Side-chain swaps in a minibinder for a pentatricopeptide repeat protein

A leucine lay at the middle of the binding site, on a helical, largely nonpolar surface edged with charged residues. The target was a pentatricopeptide repeat-containing protein from rosids, and a 65-residue minibinder faced it with its first and third helices.

Target sequence: MIMLLGRNKKIDMAEELFSQVLEKGLKPDSRMCGEMIGVYLQVGMTEKAMEIYGSMKKWGCSPDKFTFTVLITNLERNGQHQQLLESLKQDCLDHVEFPDKFLKQLQQDKLPVQGDVDGSCCSKYYY

Starting binder: QREREREREEMAKILIDAIAAAVGGSKNPEEAEYLNFLAELLKDAAKNGRSFSKVFRLFIKFLLQ

Here is the predicted structure of the unmutated complex.
């Protein structure tokens, strides 16, 4: 409860910053969008993350490797959005070079290995 | 061309104002010092014509700590 209130205040600050960018008619780039997507996914606000993802084309940017890494790894960790996850993997085919290799790499970095605990690798993609 | 320069100036203004607001809300001098460092990174990027995405990313990471 208390941690959710603290995160909501920090999310509000991040939201306000991003909203000011949009209100001024500025176009966020793909990395800025991916950072905000990560913000929303970190607190379980998947609908808002997908609103940013869906708006990227109208802002003149496209999802890149960073965007799909953030989306796919967080949604796989949560385990709740299987249909959305499959849709994102299909979208990845149109936006990332060598998408089969990219998706395979994401899966290998997530595999739990008994003696090989490299949480920093997974943490890097989750924020 | 001139539209891009105006957009850069507005982006820098938005970022510097947000960092300044976070400095005013910081609870300890270490956070304020880090935020002042981010402000210096922003000024350096503006001076050298670089993208502000790095400063944006570091600031977002600070907010989520």
């Amino acid at each position: 409860m208390i941690m959710l209130l603290g995160r909501n205040k920090k999310i509000d600050m991040a939201e306000e910053l991003f909203s000011q960018v949009l209100e001024k008619g500025l176009k966020p780039d793909s990395r800025m969008c991916g950072e905000m997507i990560g913000v929303y996914l970190q607190v379980g606000m998947t609908e808002k993350a997908m609103e940013i993802y869906g708006s990227m084309k109208k802002w003149g940017c496209s999802p890149d490797k960073f965007t799909f890494t953030v989306l796919i790894t967080n949604l796989e960790r949560n385990g709740q959005h299987q249909q959305l996850l499959e849709s994102l993997k299909q979208d990845c085919l149109d936006h990332v070079e060598f998408p089969d290799k990219f998706l395979k790499q994401l899966q290998q970095d997530k595999l739990p290995v008994q003696g090989d605990v490299d949480g920093s690798c997974c943490s890097k993609y989750y924020y | 061309q001139r539209e891009r320069e105006r957009e850069r100036e507005e982006m820098a203004k938005i970022l510097i104002d947000a960092i300044a607001a976070a400095v005013g809300g910081s609870k300890n001098p270490e956070e304020a010092e880090y935020l002042n460092f981010l402000a210096e990174l922003l000024k350096d990027a503006a001076k050298n014509g670089r993208s502000f995405s790095k400063v944006f990313r570091l600031f977002i990471k600070f907010l989520l700590q």

All structures, and all judgments of whether a swap helped, harmed or preserved binding, came from computation rather than measurement. Each mutant was made from the baseline, the best binder so far, and its swaps were carried forward only if it improved on that design.

The first mutant was E7→D + A18→E, in helix 1, where E7 had rested on target L26 and A18 had grazed target L17. Incorporating the pair was predicted to reduce affinity. No reliable binding arrangement emerged. A charge beside the target's leucine may have been unfavorable, although the swaps were not tested separately.

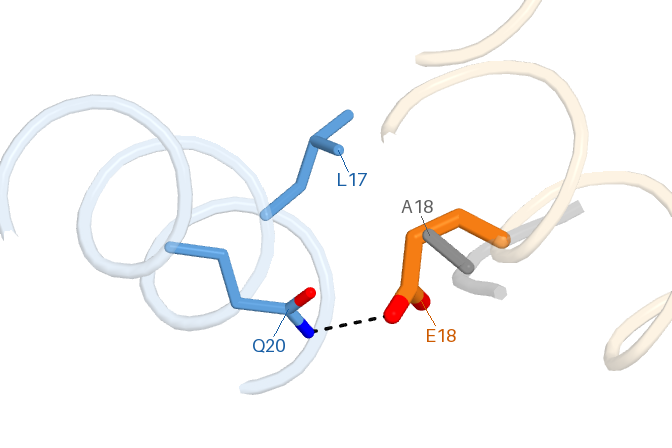
Binder A18→E near target L17 and Q20, with the old side chain gray, the new one orange and target residues blue. These views use one predicted model apiece and draw its polar contacts as dashes; only those that persist from model to model count as bonds in the text.

L42→V shortened a helix 2 residue that had no steady contact with the target. The swap improved predicted binding and entered the baseline. Valine made no lasting contact either, so the interface did not explain the gain.

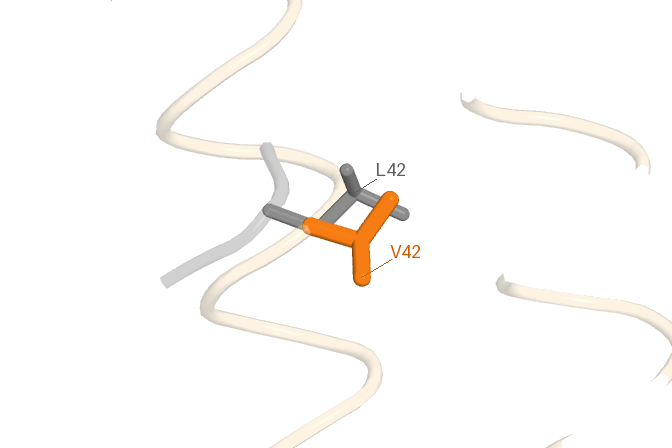
Binder L42→V, with no target residue near enough to draw.

In G25→E + R57→V, the glycine had lacked a regular partner, while the arginine had lain against target E35, close to the like charge of target R31. The computed consequence was stronger binding, and both swaps were kept. E25 formed a salt bridge with target K9, V57 packed against target R31 and E35, and binder I60 and K61 reached target E35, the lysine through a salt bridge. Relief of charge repulsion was a plausible contributor.

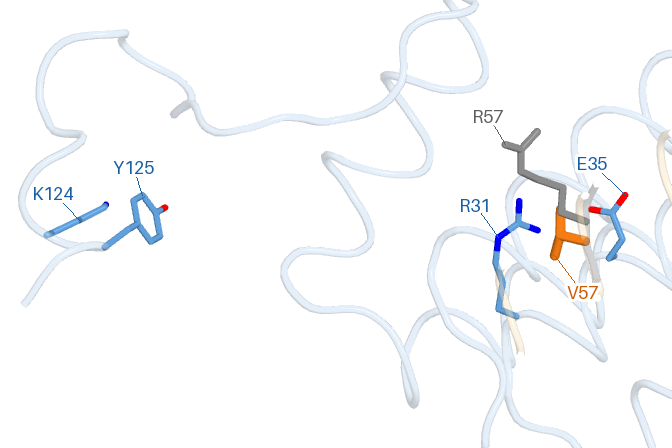
Binder R57→V with target R31, E35, K124 and Y125.

S53→Q + L63→Y replaced a serine hydrogen-bonded to target D29 and a leucine lying on target M13 and A14. Incorporating them sharply reduced predicted affinity. Q53 kept the hydrogen bond and touched target R31, Y63 traded target A14 for K10, and binder I60 and K61 no longer packed against target E35. The larger side chains may have unseated helix 3.

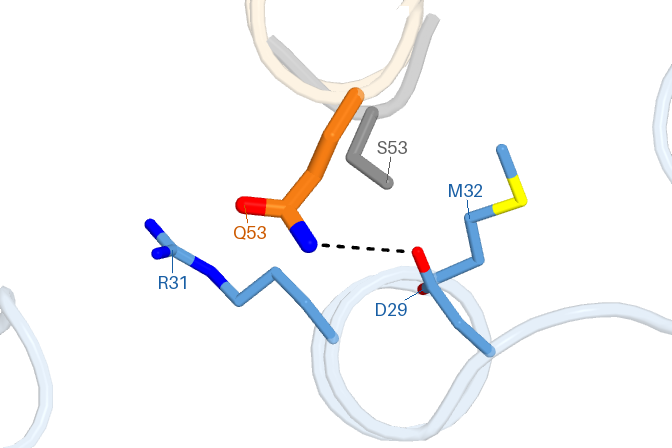
Binder S53→Q with target D29, R31 and M32.

Before A21→G + I60→L + L63→M, the alanine had brushed target M13, the isoleucine had met target A14 and E35, and the leucine had covered target M13 and A14. The combination weakened modelled binding. L60 and M63 retained those partners, and L60 added target M36, but binder K61 lost its salt bridge to target E35. That loss, or a helix loosened by glycine, could have been responsible.

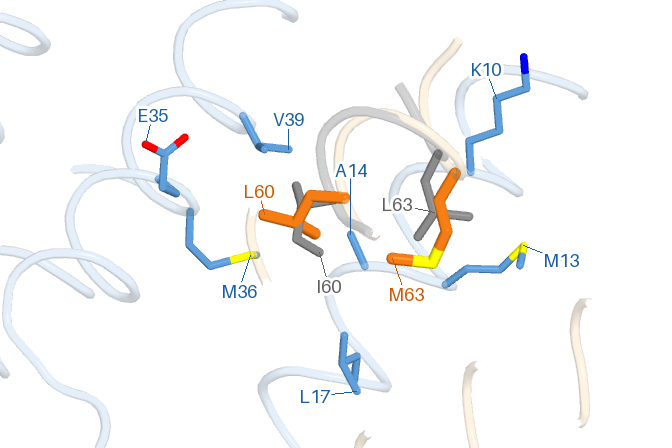
Binder I60→L + L63→M with target K10, M13, A14, L17, E35, M36 and V39.

E7→D + K61→R + L64→M altered residues that had touched, respectively, target L26, target E35, and target K10, I11 and V39. The predicted result was stronger binding, and this mutant became the baseline. D7 stayed on target L26, R61 preserved the salt bridge, and M64 lay against target I11 and V39. Such similar contacts did not reveal which swap helped, but the acceptance of D7 pointed to A18→E as the first mutant's likelier problem.

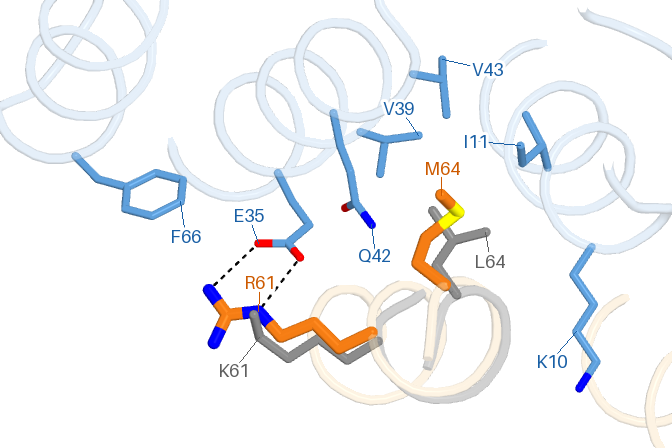
Binder K61→R + L64→M with target K10, I11, E35, V39, Q42, V43 and F66.

I14→F + A18→Y + A22→W placed aromatic rings along helix 1. I14 had contacted target Q20, V21 and K24, while the alanines had met target L17 and, faintly, M13. Incorporating the rings greatly lowered computed affinity. All found target contacts, but binder D7 left target L26 and binder E10 lost its salt bridge to target K24. Their combined bulk probably displaced the start of the helix.

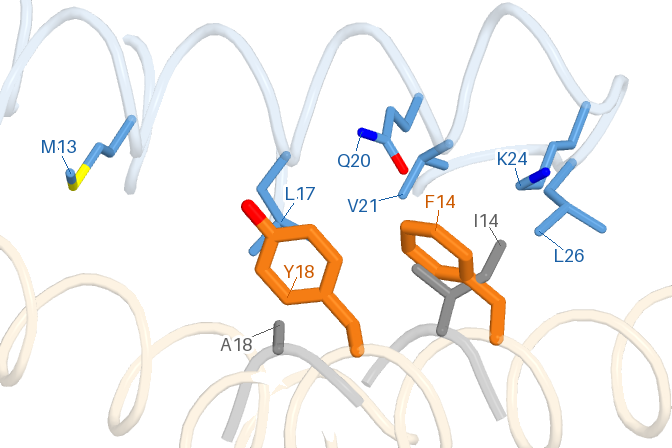
Binder I14→F + A18→Y with target M13, L17, Q20, V21, K24 and L26.

F59→Y added a hydroxyl to a ring resting on target L17. It had essentially no effect on predicted binding. Binder A18 lost contact with that leucine, but the tyrosine held on, suggesting that either ring could serve.

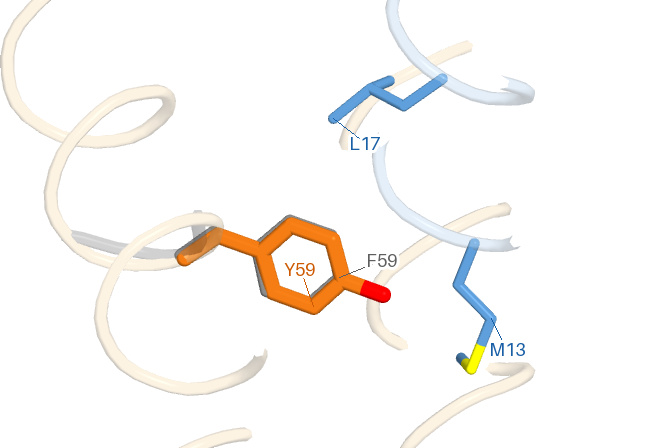
Binder F59→Y with target M13 and L17.

A18→G removed a methyl group that had also leaned on target L17. The consequence, as modelled, was preserved binding. Glycine scarcely reached the leucine, so this small contact appeared dispensable.

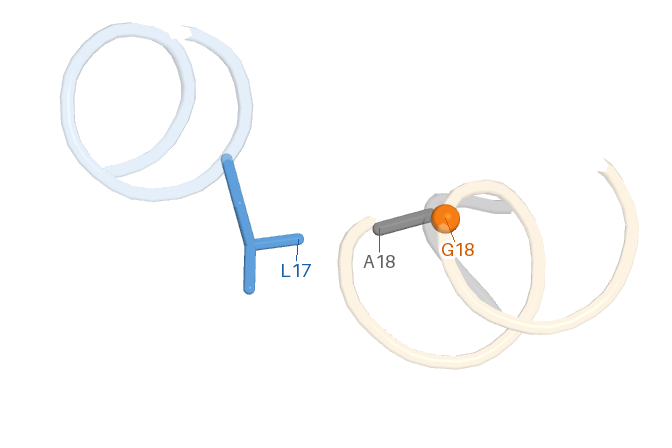
Binder A18→G with target L17.

E25→L + S51→D replaced the salt-bridge partner of target K9 and a loop serine that had skimmed target D29. Incorporating both left expected affinity about the same. L25 settled on target M13, while D51 sat near the like charge of target D29. New nonpolar packing may have offset the poorer electrostatics.

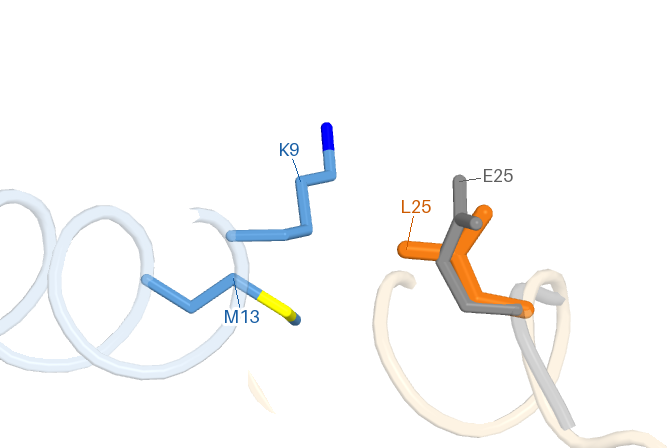
Binder E25→L with target K9 and M13, the old binder laid onto the new pose.

In I14→L + A21→E + L63→I, the original I14 had touched target Q20, V21 and K24, A21 had grazed target M13, and L63 had met target M13 and A14. The swaps made little difference to predicted binding. L14 and I63 kept the same partners, as suited isomeric side chains, although binder L15 left target L17. E21 gained packing on target M13, perhaps offset by repulsion from target E16.

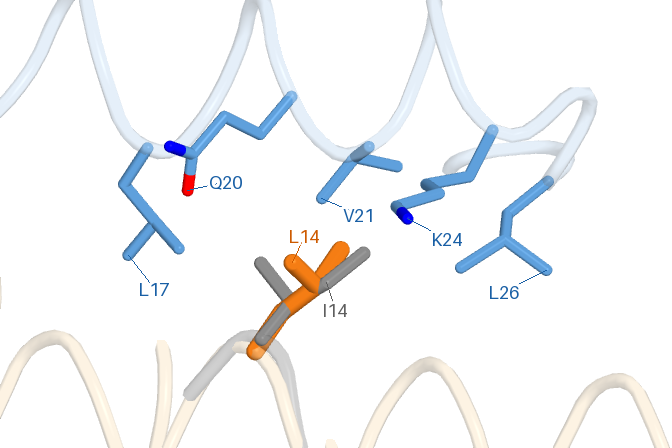
Binder I14→L with target L17, Q20, V21, K24 and L26.

I14→L + E25→I again changed the residue on target Q20, V21 and K24, now along with the glutamate paired to target K9. The computed outcome was similar binding. L14 retained its contacts, binder L15 again lost target L17, and I25 packed against target K9 and M13. Nonpolar contact apparently could stand in for the salt bridge.

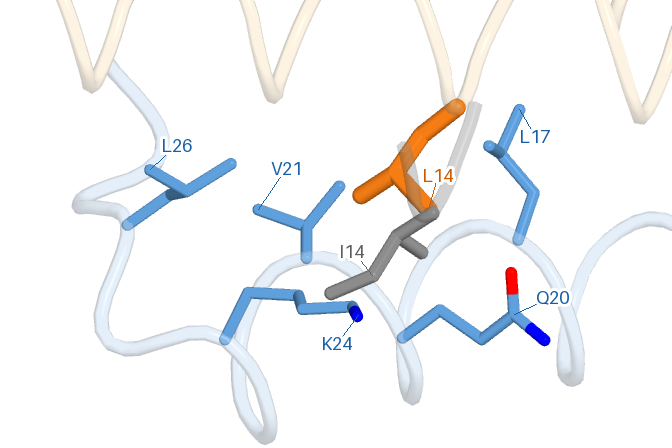
Binder I14→L beside target L17, Q20, V21, K24 and L26.

Next came E10→Y + A21→Q + I60→H. E10 had paired with target K24 and touched target L26, A21 had just reached target M13, and I60 had sat among target A14, E35 and M36. Incorporating these swaps was predicted to reduce affinity severely. Y10 lost the salt bridge and Q21 met target M13. H60 hydrogen-bonded to the backbone of target A14, but both it and binder F56 were out of contact with target M36. A polar ring in a nonpolar hollow and the broken ion pair were both plausible causes.

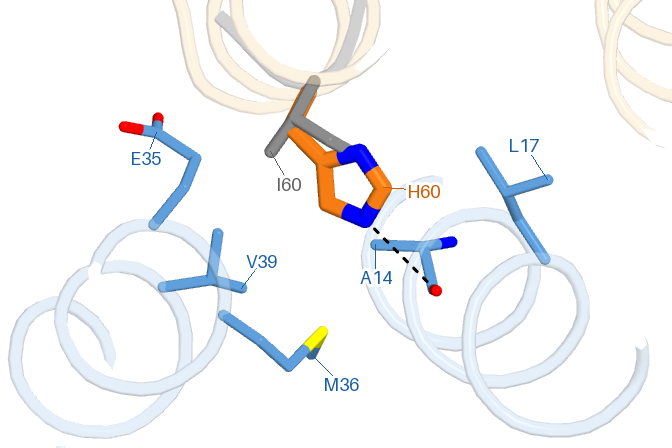
Binder I60→H with target A14, L17, E35, M36 and V39.

Of the residues changed in A12→H + V57→S + L58→K, only the valine had steady partners, target R31 and E35. The swaps left modelled binding essentially unchanged. S57 kept both and hydrogen-bonded to target E35, and binder E31 gained a salt bridge with target K10. H12 and K58 had little or no target contact, which may explain their tolerance.

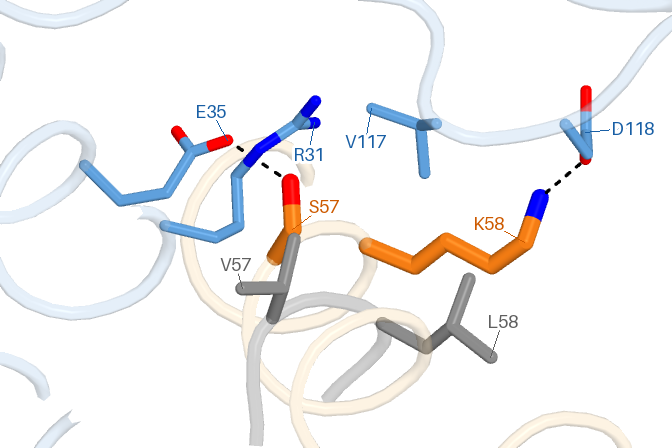
Binder V57→S + L58→K with target R31, E35, V117 and D118.

A18→I enlarged the alanine lying on target L17. The predicted consequence was preserved binding. Isoleucine reached target M13, E16 and L17, and binder A22 and F59 gained contact with target M13. There seemed to be room here, but little reward for filling it.

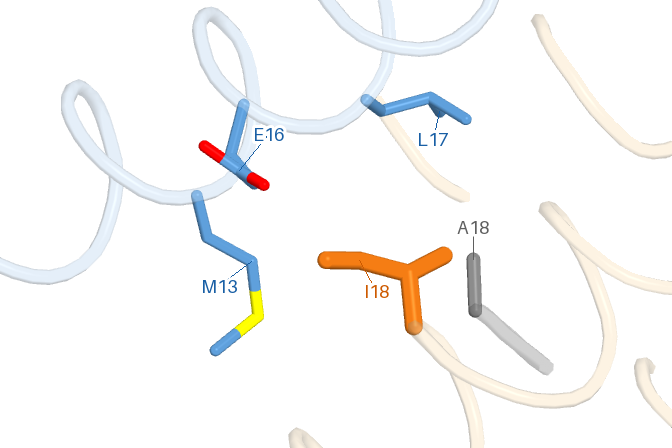
Binder A18→I with target M13, E16 and L17.

V57→I + I60→P + L63→Y altered a stretch of helix 3 that had covered target M13, A14, R31, E35 and M36. Incorporating the set caused a large fall in computed affinity, and the binder could not be placed with confidence. Proline, which lacks the amide hydrogen needed for helical hydrogen bonding, probably disturbed the helix, although Y63 had also appeared in an earlier steep decline.

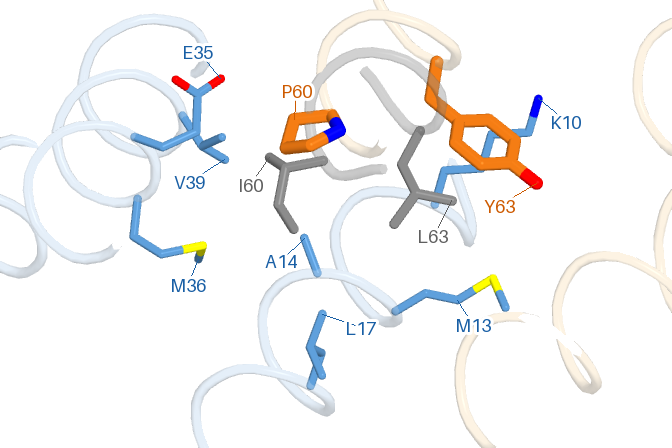
Binder I60→P + L63→Y, laid onto the baseline pose, with target K10, M13, A14, L17, E35, M36 and V39.

V57→S alone replaced the valine against target R31 and E35. It had no appreciable effect on predicted binding. Serine hydrogen-bonded to both, suggesting that a small, uncharged side chain sufficed here, whether polar or not.

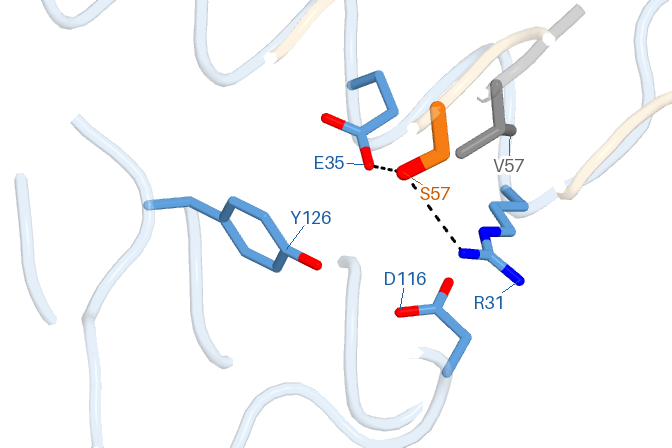
Binder V57→S with target R31, E35, D116 and Y126.

Before M11→I + S53→N + F56→K, the methionine had contacted target V21, L26 and M32, the serine target D29 and R31, and the phenylalanine target L17, M32 and M36. The modelled consequence was far weaker binding, with no trustworthy arrangement of the complex. Putting a charge on the nonpolar patch was the likeliest cause, though the other swaps could have contributed.

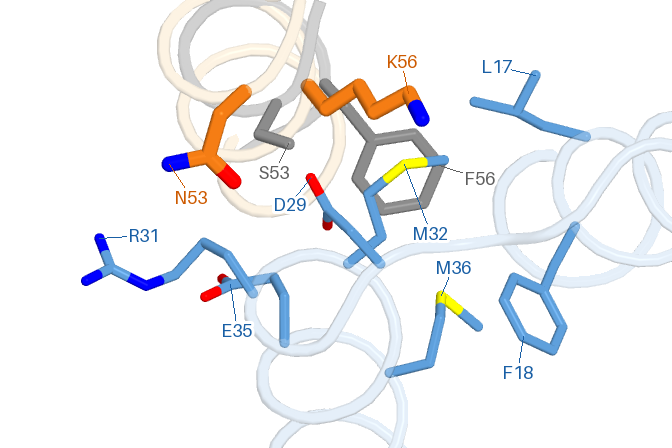
Binder S53→N + F56→K, laid onto the baseline pose, with target L17, F18, D29, R31, M32, E35 and M36.

E25→N put a neutral amide in place of the glutamate paired with target K9. Incorporating it hardly altered expected affinity. Asparagine found no steady partner, so the salt bridge seemed to matter little, and R57→V became the likelier source of the earlier gain from G25→E + R57→V.

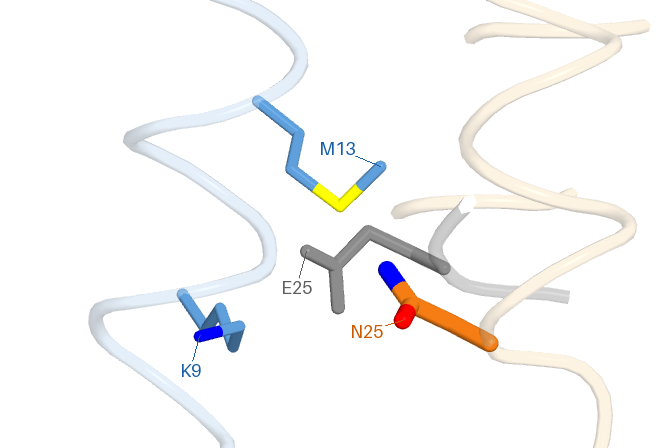
Binder E25→N with target K9 and M13.

The best design overall carried E7→D + G25→E + L42→V + R57→V + K61→R + L64→M. Its predicted binding was far better than that of the starting binder, and its interface was modelled with confidence.

Final binder: QRERERDREEMAKILIDAIAAAVGESKNPEEAEYLNFLAELVKDAAKNGRSFSKVFVLFIRFLMQ

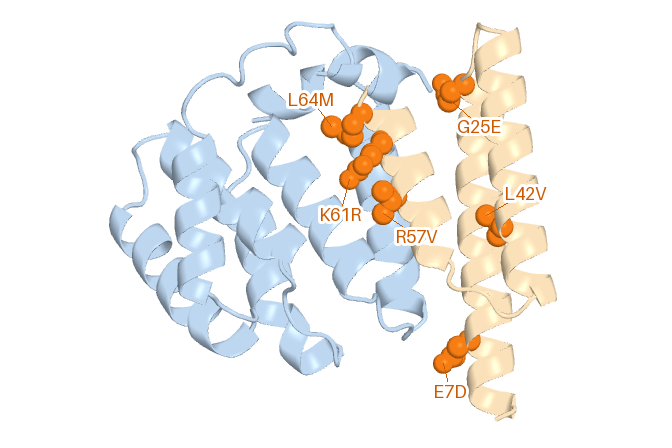
The whole final complex, with the target pale blue, the binder pale orange and side chains differing from the start as orange spheres.

The predictions favored a binder that covered target L17 and its nonpolar neighbors with hydrophobic side chains: M11, I14 and L15 from helix 1, and F56, F59, I60, L63 and M64 from helix 3. Close relatives were accepted at binder positions 14, 59 and 63. At the rim, the favored design offered an acid at 10 to target K24, a serine at 53 to target D29, an arginine at 61 to target E35, and a small, uncharged residue at 57 beside target R31. Binder position 25 was permissive, 18 accepted glycine through isoleucine, and valine was preferred to leucine at 42, away from the interface.

The features to avoid, inferred from mutants with several swaps, were a positive charge at binder position 57, a charge at 18 or 56, histidine or proline at 60, tyrosine at 63, and a row of large rings on helix 1. Above all, the predictions favored keeping the nonpolar center snug and undisturbed over adding contacts around it.